# Designing a minibinder for a halobacterial acetyltransferase

The target is a GNAT family N-acetyltransferase from Halobacteria.

Target sequence: MTGGAGRRIEVREAAGNDALDVRRVLDGALLEVPEELDERIRAGEVLVSTDDGAVTGALVLDGSRVEAVAVRPRRRGNGIGSELVAAAAERVDGPLAADFRPDVRPFYESLGFEVEEAENDGNGGTEGVDHLRGRLHQGLD

Starting binder: SRAWEWFKEDARAWGVDLDPRLYRIEYERDGNVHRFRARSPSGLLVAYSVEDDGEDAEFGVRPPPR

Computed backbone of the complex, before any changes:
Amino acid sequence: MTGGAGRRIEVREAAGNDALDVRRVLDGALLEVPEELDERIRAGEVLVSTDDGAVTGALVLDGSRVEAVAVRPRRRGNGIGSELVAAAAERVDGPLAADFRPDVRPFYESLGFEVEEAENDGNGGTEGVDHLRGRLHQGLD
Amino acid sequence: SRAWEWFKEDARAWGVDLDPRLYRIEYERDGNVHRFRARSPSGLLVAYSVEDDGEDAEFGVRPPPR
């Protein structure tokens, strides 16, 4: 049987025995490792991506927000970040959420977040809205 | 350098255009590993490490908390 030779990035919740690999990926990307990582893993707040059993990336959730994401971009591992984010969106109740200033907008848009406009406020003369909101819903192709 | 070019390419895949006028970029080298940290004005942190041969690269992002 030949046919589908495509590779798949597998994403799952981290388990307790993933803790060292998660630390390594976060630390290797020079990110601070979250306090009490073991407890975050037990709470289902950490996702890992794997390739043939080896951890290739990690994402840490804080409720419906992405707190950190780190990947080992092997030449063939392109797309790991998108798969982690898509899996995170499937796990939370409602959409993934983000609040950010305009300089961060391209990052969230690259992940597929929809940016909501600030409410129109008839308050002329004030500075414009400094905050943007992003949402990423499960199931968007 | 090649490490810098790889960092720019990988960051661009995440919507991050590393303009030195916007990002504060720090660099250090530890043996054959090149390490970068870039911070946007509102606190997006992008971090990258890569060996001289480009094989062991790691890319991380920590969005600003608020």

Every structure here is computed, and every binding outcome is inferred from those models rather than measured.

## The binder's sheet and helix

What does Phe36→His/Ser42→Asp/Phe59→Met/Pro65→Phe do to the starting binder, our first template? Its Phe36 grazes target Leu30, loop residue Ser42 hydrogen-bonds to target Asp103, and Phe59 pairs backbones with target Val71. Pro65 has no steady partner.

Prediction: The variant badly underperforms in silico, with no reliable pose. Asp42 may repel target Asp103, though no change is tested alone.

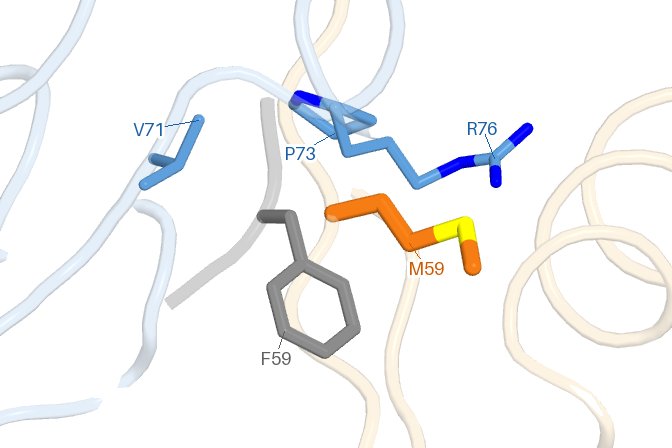
Phe59→Met near target Val71 and Pro73, with the old side chain gray, the new one orange and target residues blue. These views use one predicted model apiece and draw its polar contacts as dashes; the text follows the consensus of the predictions, so the two can differ.

How does Ala13→Glu/Asp56→Asn fare? Helix residue Ala13 brushes target Ser110, while loop residue Asp56 makes no lasting contact.

Prediction: The pair is predicted to be beneficial and becomes the template. Glu13 hydrogen-bonds to the backbone of target Gly77, and Asn56 stays free. Either the added bond or the removed charge could contribute.

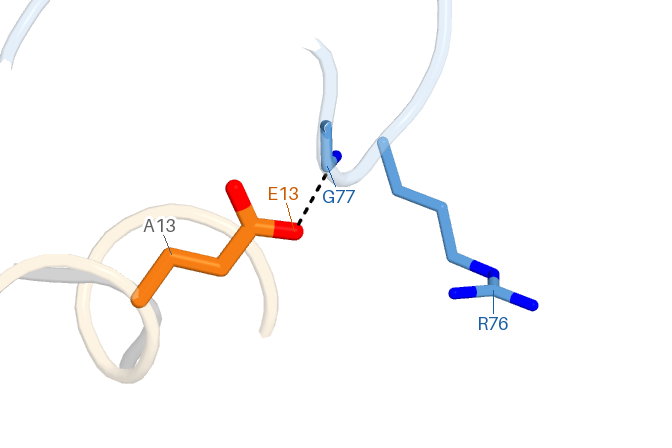
Ala13→Glu beside target Arg76 and Gly77.

What follows from Ser49→Ala/Glu58→Arg/Gly60→Gln/Arg66→His? Ser49 rests on target Leu30. On the binder's fourth strand, Glu58 meets target Gly28, Ala29 and Arg72, and Gly60 skims target Leu31 and Ala70. Arg66 grazes target Arg65.

Prediction: The set is neutral in silico, so the template stays. Arg58 forms a salt bridge with target Asp27, and Gln60 bonds to the backbone of target Leu26. Weaker packing by Ala49 may offset these gains.

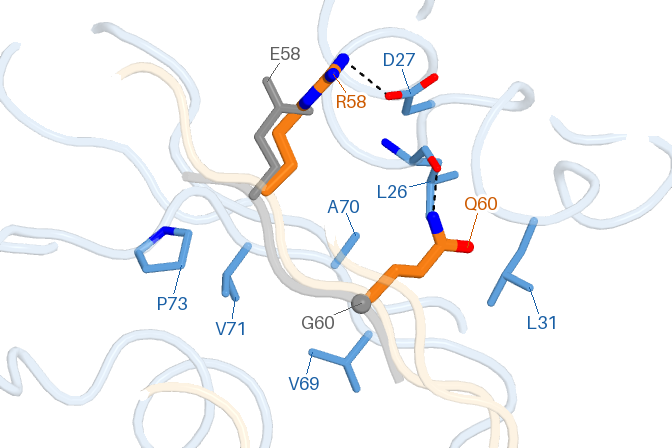
Glu58→Arg/Gly60→Gln near target Leu26, Asp27 and Ala70.

What about Gly15→Gln/Phe36→Arg? Loop residue Gly15 lightly touches target Pro106, Phe107 and Ser110, and strand residue Phe36 grazes target Leu30.

Prediction: These changes are predicted to be strongly deleterious, leaving no dependable pose. Such faint contacts explain little; the binder's own fold may suffer.

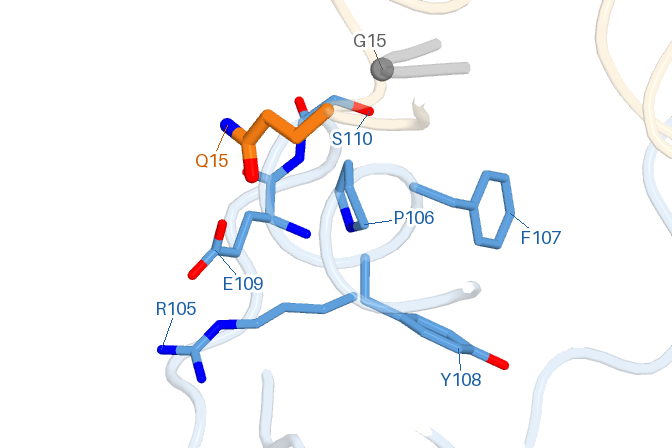
Gly15→Gln, overlaid on the template's pose, near target Pro106, Phe107 and Ser110.

## Around the target's Ala29 and Leu30

How does Arg37→Tyr/Ser42→Ala/Ala47→Glu/Arg62→Gln compare? Arg37 grazes target Leu30 and Ala47 packs against it. Ser42 bonds to target Asp103, and Arg62 forms a salt bridge with target Glu67.

Prediction: It falls far behind the template in silico. Gln62 bonds to the target backbone at Ala29 and Leu30, but the binder shifts, and its Trp14 leaves target Gly81 and Leu111. Losing the polar anchors at binder positions 42 and 62 plausibly allows the slide.

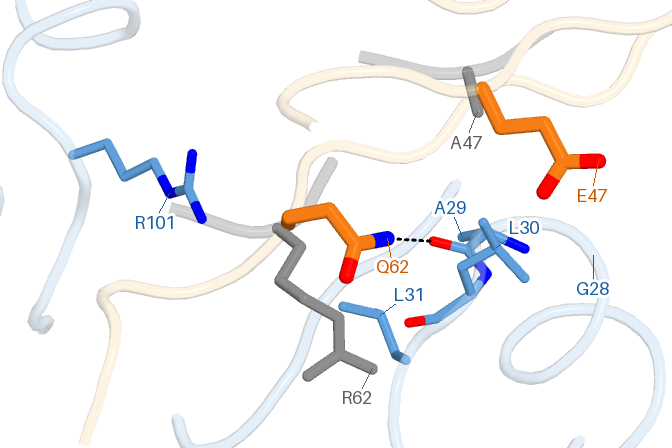
Arg62→Gln/Ala47→Glu near target Ala29, Leu30 and Leu31, with the old binder overlaid on the new pose.

What happens with Glu13→Arg/Ala47→Ser/Glu51→Asp/Glu58→Tyr? Glu13 bonds to target Gly77, Ala47 sits against target Leu30, and Glu51 has no steady partner. Glu58 contacts target Gly28, Ala29 and Arg72.

Prediction: This variant outperforms the template in silico and replaces it, carrying all four changes forward. Arg13 gives up the Gly77 bond, but Ser47 adds one to the backbone of target Ala29. Tyr58 spreads across target Val25, Gly28, Ala29 and Arg72. A small hydroxyl suits exposed backbone and a flat ring suits this shallow patch, so both may help.

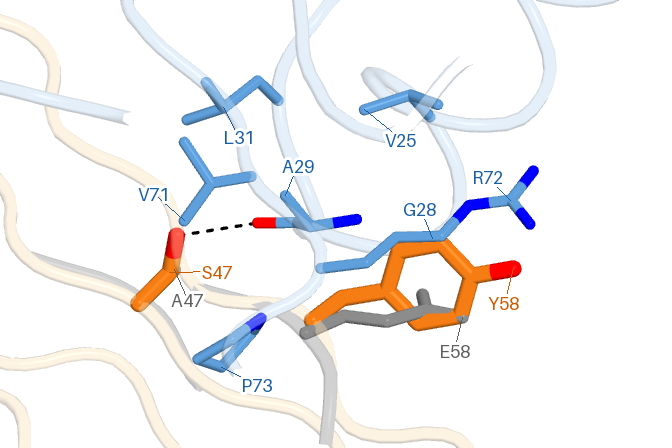
Glu58→Tyr/Ala47→Ser beside target Val25, Gly28, Ala29 and Arg72.

Does Pro41→Ser/Tyr48→Lys/Tyr58→Asn/Phe59→Ile matter? Pro41 leans on target Asp103, and Tyr48 brushes target Leu30 and Pro73. Tyr58 covers the Val25 patch, while Phe59 pairs with target Val71 and packs against Pro73.

Prediction: The combination is predicted to be neutral and is not adopted. Asn58 covers less surface, but Ser41 bonds to target Asp103 and Ile59 adds packing on target Val71. These may balance out; the ring at 58 appears dispensable here.

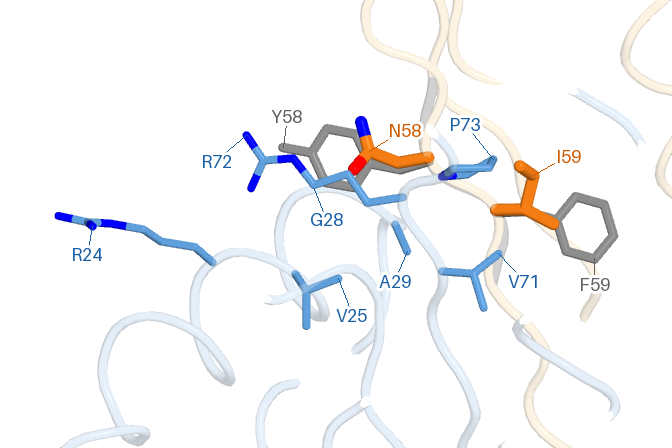
Tyr58→Asn/Phe59→Ile near target Gly28, Ala29, Val71 and Pro73.

## Along the target's Val69 strand

What is the effect of Gly60→Met/Pro63→Tyr? Gly60 skims target Ala29, Leu31, Val69 and Ala70. Pro63, just beyond the strand, rests on target Phe107 and Tyr108.

Prediction: A strongly deleterious effect is expected. Met60 packs against target Leu26 and Leu31, and Tyr63 pairs backbones with target Glu67. Yet binder residues 40–42 lose much of their hold on target Asp103, suggesting that local bulk disturbs the fit elsewhere.

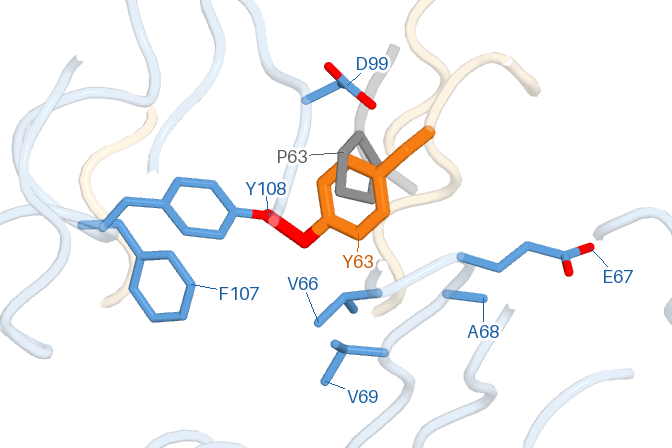
Pro63→Tyr among target Val66, Glu67, Ala68 and Tyr108.

Where does Arg35→Val/Tyr58→Val/Gly60→Lys/Arg66→His lead? Arg35 packs against target Leu30, Tyr58 covers the Val25 patch, and Gly60 skims the target strand. Arg66 brushes target Arg65 and Asp99.

Prediction: The variant underperforms by a wide margin in silico. Val58 packs only on target Ala70, and Lys60 reaches target Leu26 and Asp27. The pose moves, pulling binder Trp14 off target Val69 and Gly81. The strand may no longer seat as before.

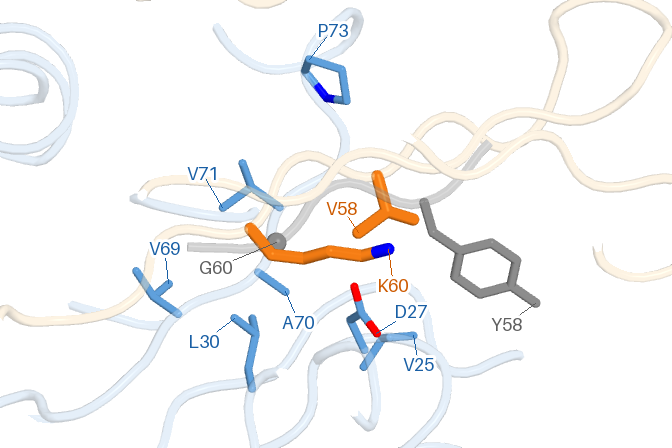
Tyr58→Val/Gly60→Lys near target Val25, Asp27 and Ala70.

How does Tyr58→Phe/Val61→Phe perform? Tyr58 lies over target Val25, Gly28, Ala29 and Arg72. Val61 pairs backbones with target Val69 and touches Phe107.

Prediction: The pair is predicted to be deleterious. Phe58 keeps the same partners, while Phe61 packs against target Val69 and Leu111. Binder Trp14 loses target Val69 and Val71, so the ring at 61 may crowd it.

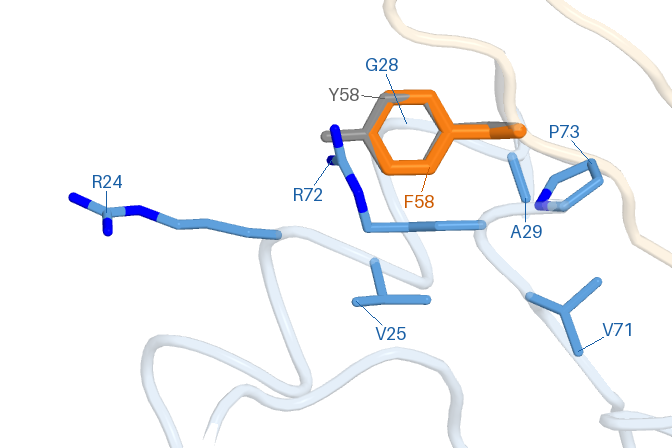
Tyr58→Phe over target Val25, Gly28, Ala29 and Arg72.

## The target's Phe107 face and nearby loops

What comes of Gly15→Ala/Leu44→Gln/Glu55→Asp/Pro63→Met? Gly15 grazes target Pro106, and Glu55 has no steady contact. Strand residue Leu44 packs on target Val104 and Phe107, and Pro63 on target Phe107 and Tyr108.

Prediction: In silico, it underperforms. Ala15 meets target Pro106 and Met63 pairs with target Glu67, but Gln44 loses Phe107. A polar amide probably suits this hydrophobic face poorly, and proline's rigidity may be missed.

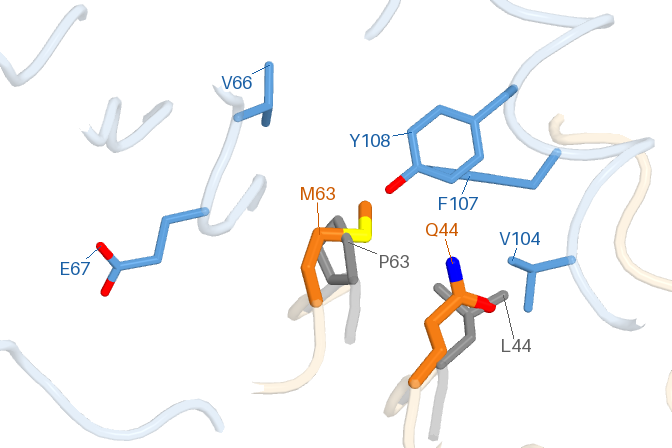
Pro63→Met/Leu44→Gln near target Glu67, Val104, Phe107 and Tyr108.

What does Arg13→Glu/Ser49→Asn do? Arg13 lightly touches target Arg74, Arg75, Gly77 and Ser110, and Ser49 packs against target Leu30.

Prediction: The outcome is neutral in silico, and the template stands. Glu13 and Asn49 bond to the backbones of target Gly77 and Gly28, respectively. Binder position 13 seems to tolerate either charge.

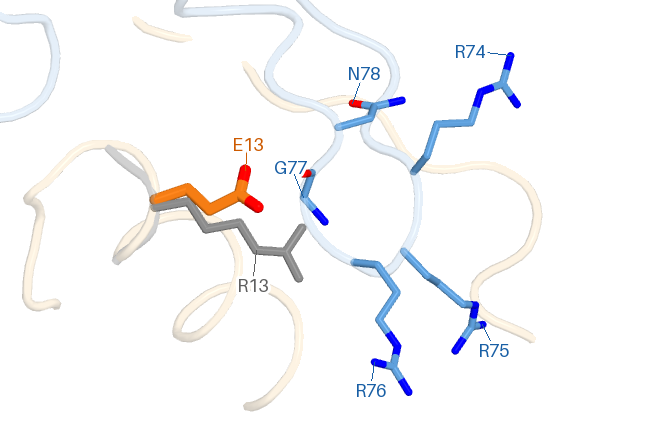
Arg13→Glu beside target Arg74, Arg75 and Gly77.

And Arg37→Ala/Ser42→Gly/Leu45→Val/Arg62→Phe? Arg37 packs on target Leu30, and Leu45 grazes target Leu31. Ser42 and Arg62 hold target Asp103 and Glu67, respectively.

Prediction: The set is predicted to be highly deleterious. Val45 meets target Asp103 and Phe62 meets target Leu30 and Leu31, but the pose shifts and binder Trp14 loses target Val69. As with Ala42/Gln62, both polar anchors are gone, a likely cause.

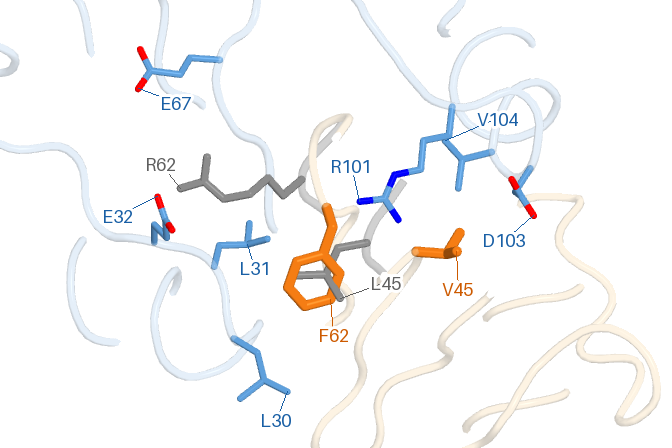
Arg62→Phe/Leu45→Val near target Leu30, Leu31, Glu67 and Asp103.

## The paired strands and their flanks

How does Phe36→Tyr/Asp52→Glu/Asp53→Asn/Val61→Ile rank? Phe36 grazes target Leu30, and neither loop aspartate has a steady partner. Val61 contacts target Val69 and Phe107.

Prediction: It runs level with the template in silico and is set aside. Tyr36 and Ile61 keep their predecessors' partners, probably because one remains aromatic and the other β-branched, a shape that favors strands.

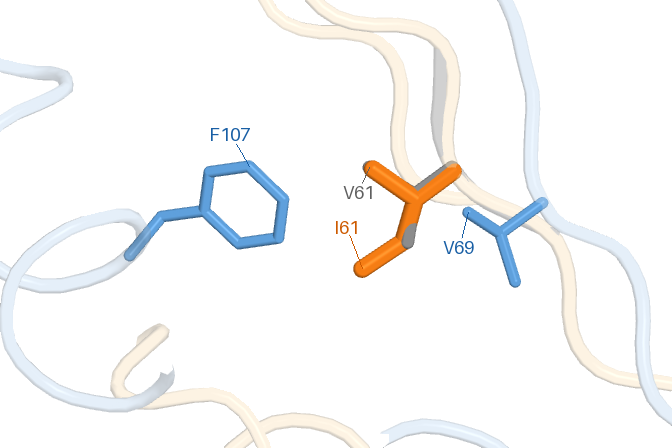
Val61→Ile beside target Val69 and Phe107.

What results from Arg35→Glu/Gly54→Pro/Val61→Met/Arg66→Ile? Arg35 rests on target Leu30, loop residue Gly54 is free, and Val61 pairs with target Val69. Arg66 brushes target Arg65 and Asp99.

Prediction: Together they are expected to be deleterious. Glu35 keeps Leu30, and Ile66 meets target Asp99. Met61 packs against target Val69 while binder Trp14 loses it, echoing the possible crowding by Phe61.

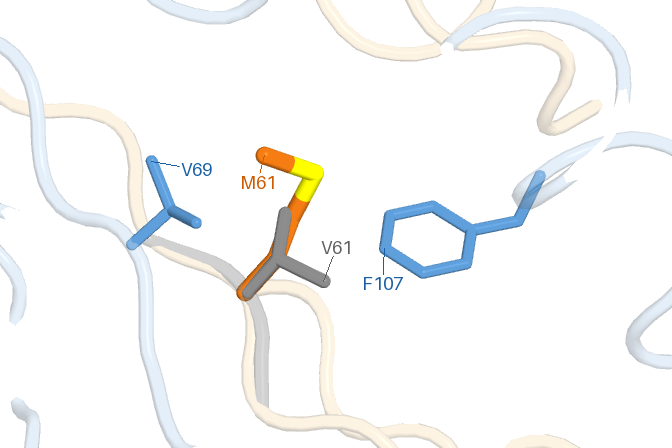
Val61→Met beside target Val69 and Phe107.

What about Ser47→Asp/Phe59→Leu? Ser47 bonds to the backbone of target Ala29 and touches Leu30. Phe59 contacts target Val71 and Pro73.

Prediction: The template outperforms this variant in silico. Leu59 keeps both partners, but Asp47 loses the Ala29 bond, perhaps because a carboxylate cannot donate one as a hydroxyl can. New salt bridges from the binder's helix to target Arg74 do not make up the difference.

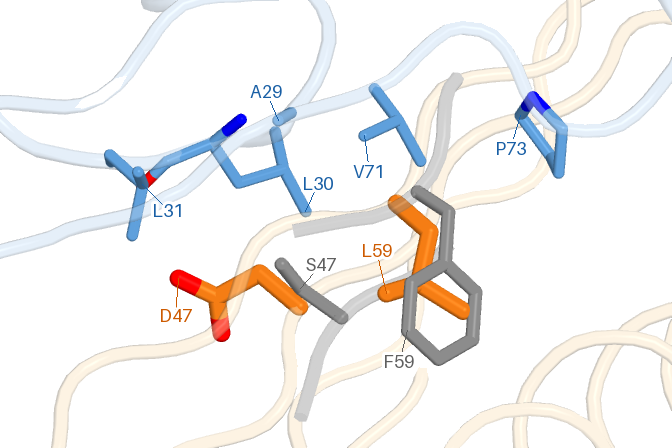
Phe59→Leu/Ser47→Asp near target Ala29, Leu30, Val71 and Pro73.

How does Phe36→Arg/Arg37→Ile/Gly60→Gln/Arg66→Tyr fare? Phe36 grazes target Leu30 and Arg37 packs against it. Gly60 skims the target strand, and Arg66 brushes target Arg65 and Asp99.

Prediction: The changes are predicted to be deleterious. Gln60 bonds to the target backbone at Val25 and Leu26, and Tyr66 to target His131. However, Ile37 leaves Leu30 and binder Ser47 loses its Ala29 bond. Gln60 appeared earlier in a neutral variant, so the cost may lie elsewhere.

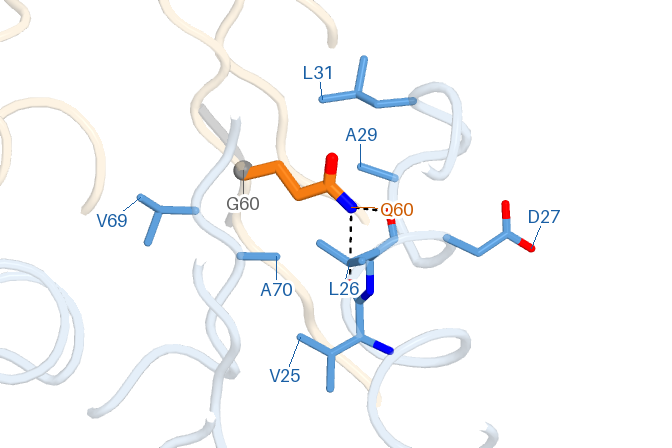
Gly60→Gln near target Val25, Leu26, Leu31 and Ala70.

What follows from Arg35→Tyr/Leu44→Pro/Ala57→Val/Phe59→Ile? Arg35 touches target Leu30, and Leu44 touches target Val104 and Phe107. Ala57 and Phe59 both pack against target Pro73.

Prediction: The variant trails far behind in silico, with no credible pose. Ile59 was tolerated before, whereas proline lacks the backbone NH used in strand pairing, making Pro44 a plausible suspect.

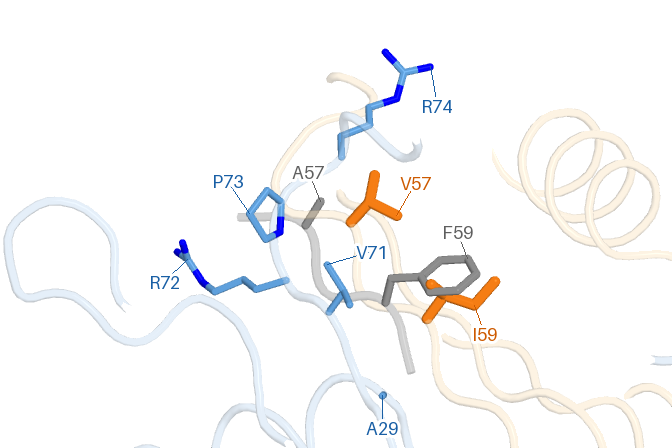
Phe59→Ile/Ala57→Val near target Val71, Arg72 and Pro73.

What does Phe59→Trp/Pro64→Tyr bring? Phe59 pairs with target Val71 and packs on Pro73, while loop residue Pro64 rests on target Val104.

Prediction: A large deleterious effect is computed. Trp59 keeps the backbone pairing but loses Pro73, and Tyr64 leaves Val104 to bond with target Arg65 and Asp99. Both rings may be too large for the original sites.

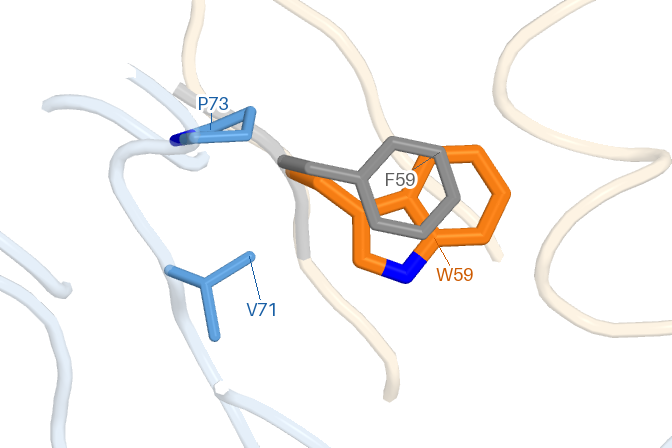
Phe59→Trp beside target Val71 and Pro73.

## The whole interface

The best design carries Ala13→Arg/Ala47→Ser/Glu51→Asp/Asp56→Asn/Glu58→Tyr. It far outperforms the starting binder in silico, with a confidently modelled interface.

Final binder: SRAWEWFKEDARRWGVDLDPRLYRIEYERDGNVHRFRARSPSGLLVSYSVDDDGENAYFGVRPPPR

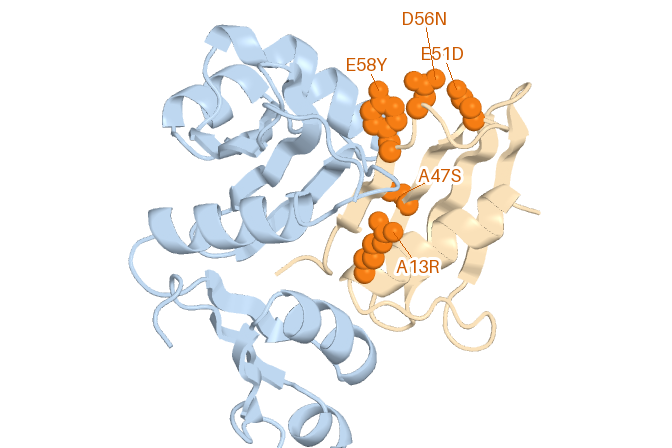
The final complex, with the target pale blue, the binder pale orange and side chains that differ from the start as orange spheres.

The predictions favor a binder strand whose residues 59 and 61 pair with target Val71 and Val69. They prefer Phe or Ile at 59, Val or Ile at 61 and glycine between them. Binder Trp14 needs room against target Val69, Val71, Phe107 and Leu111, while Leu44, Pro63 and Pro64 supply nonpolar cover for target Val104, Phe107 and Tyr108.

Around this core, the models favor binder Ser42 against target Asp103, Arg62 against target Glu67 and a small hydroxyl at 47 for the target's Ala29 backbone. Tyr58 suits the target's Val25 patch, though Asn is tolerated in one combination.

Since changes come in groups, individual blame remains uncertain. The predictions nonetheless discourage Phe or Met at binder position 61, Met or Lys at 60, acids at 47, nonaromatic residues at 36, and replacing Leu44, Pro63 or Pro64. Above all, they disfavor new contacts that come at the expense of Trp14's seat or the hold on target Asp103.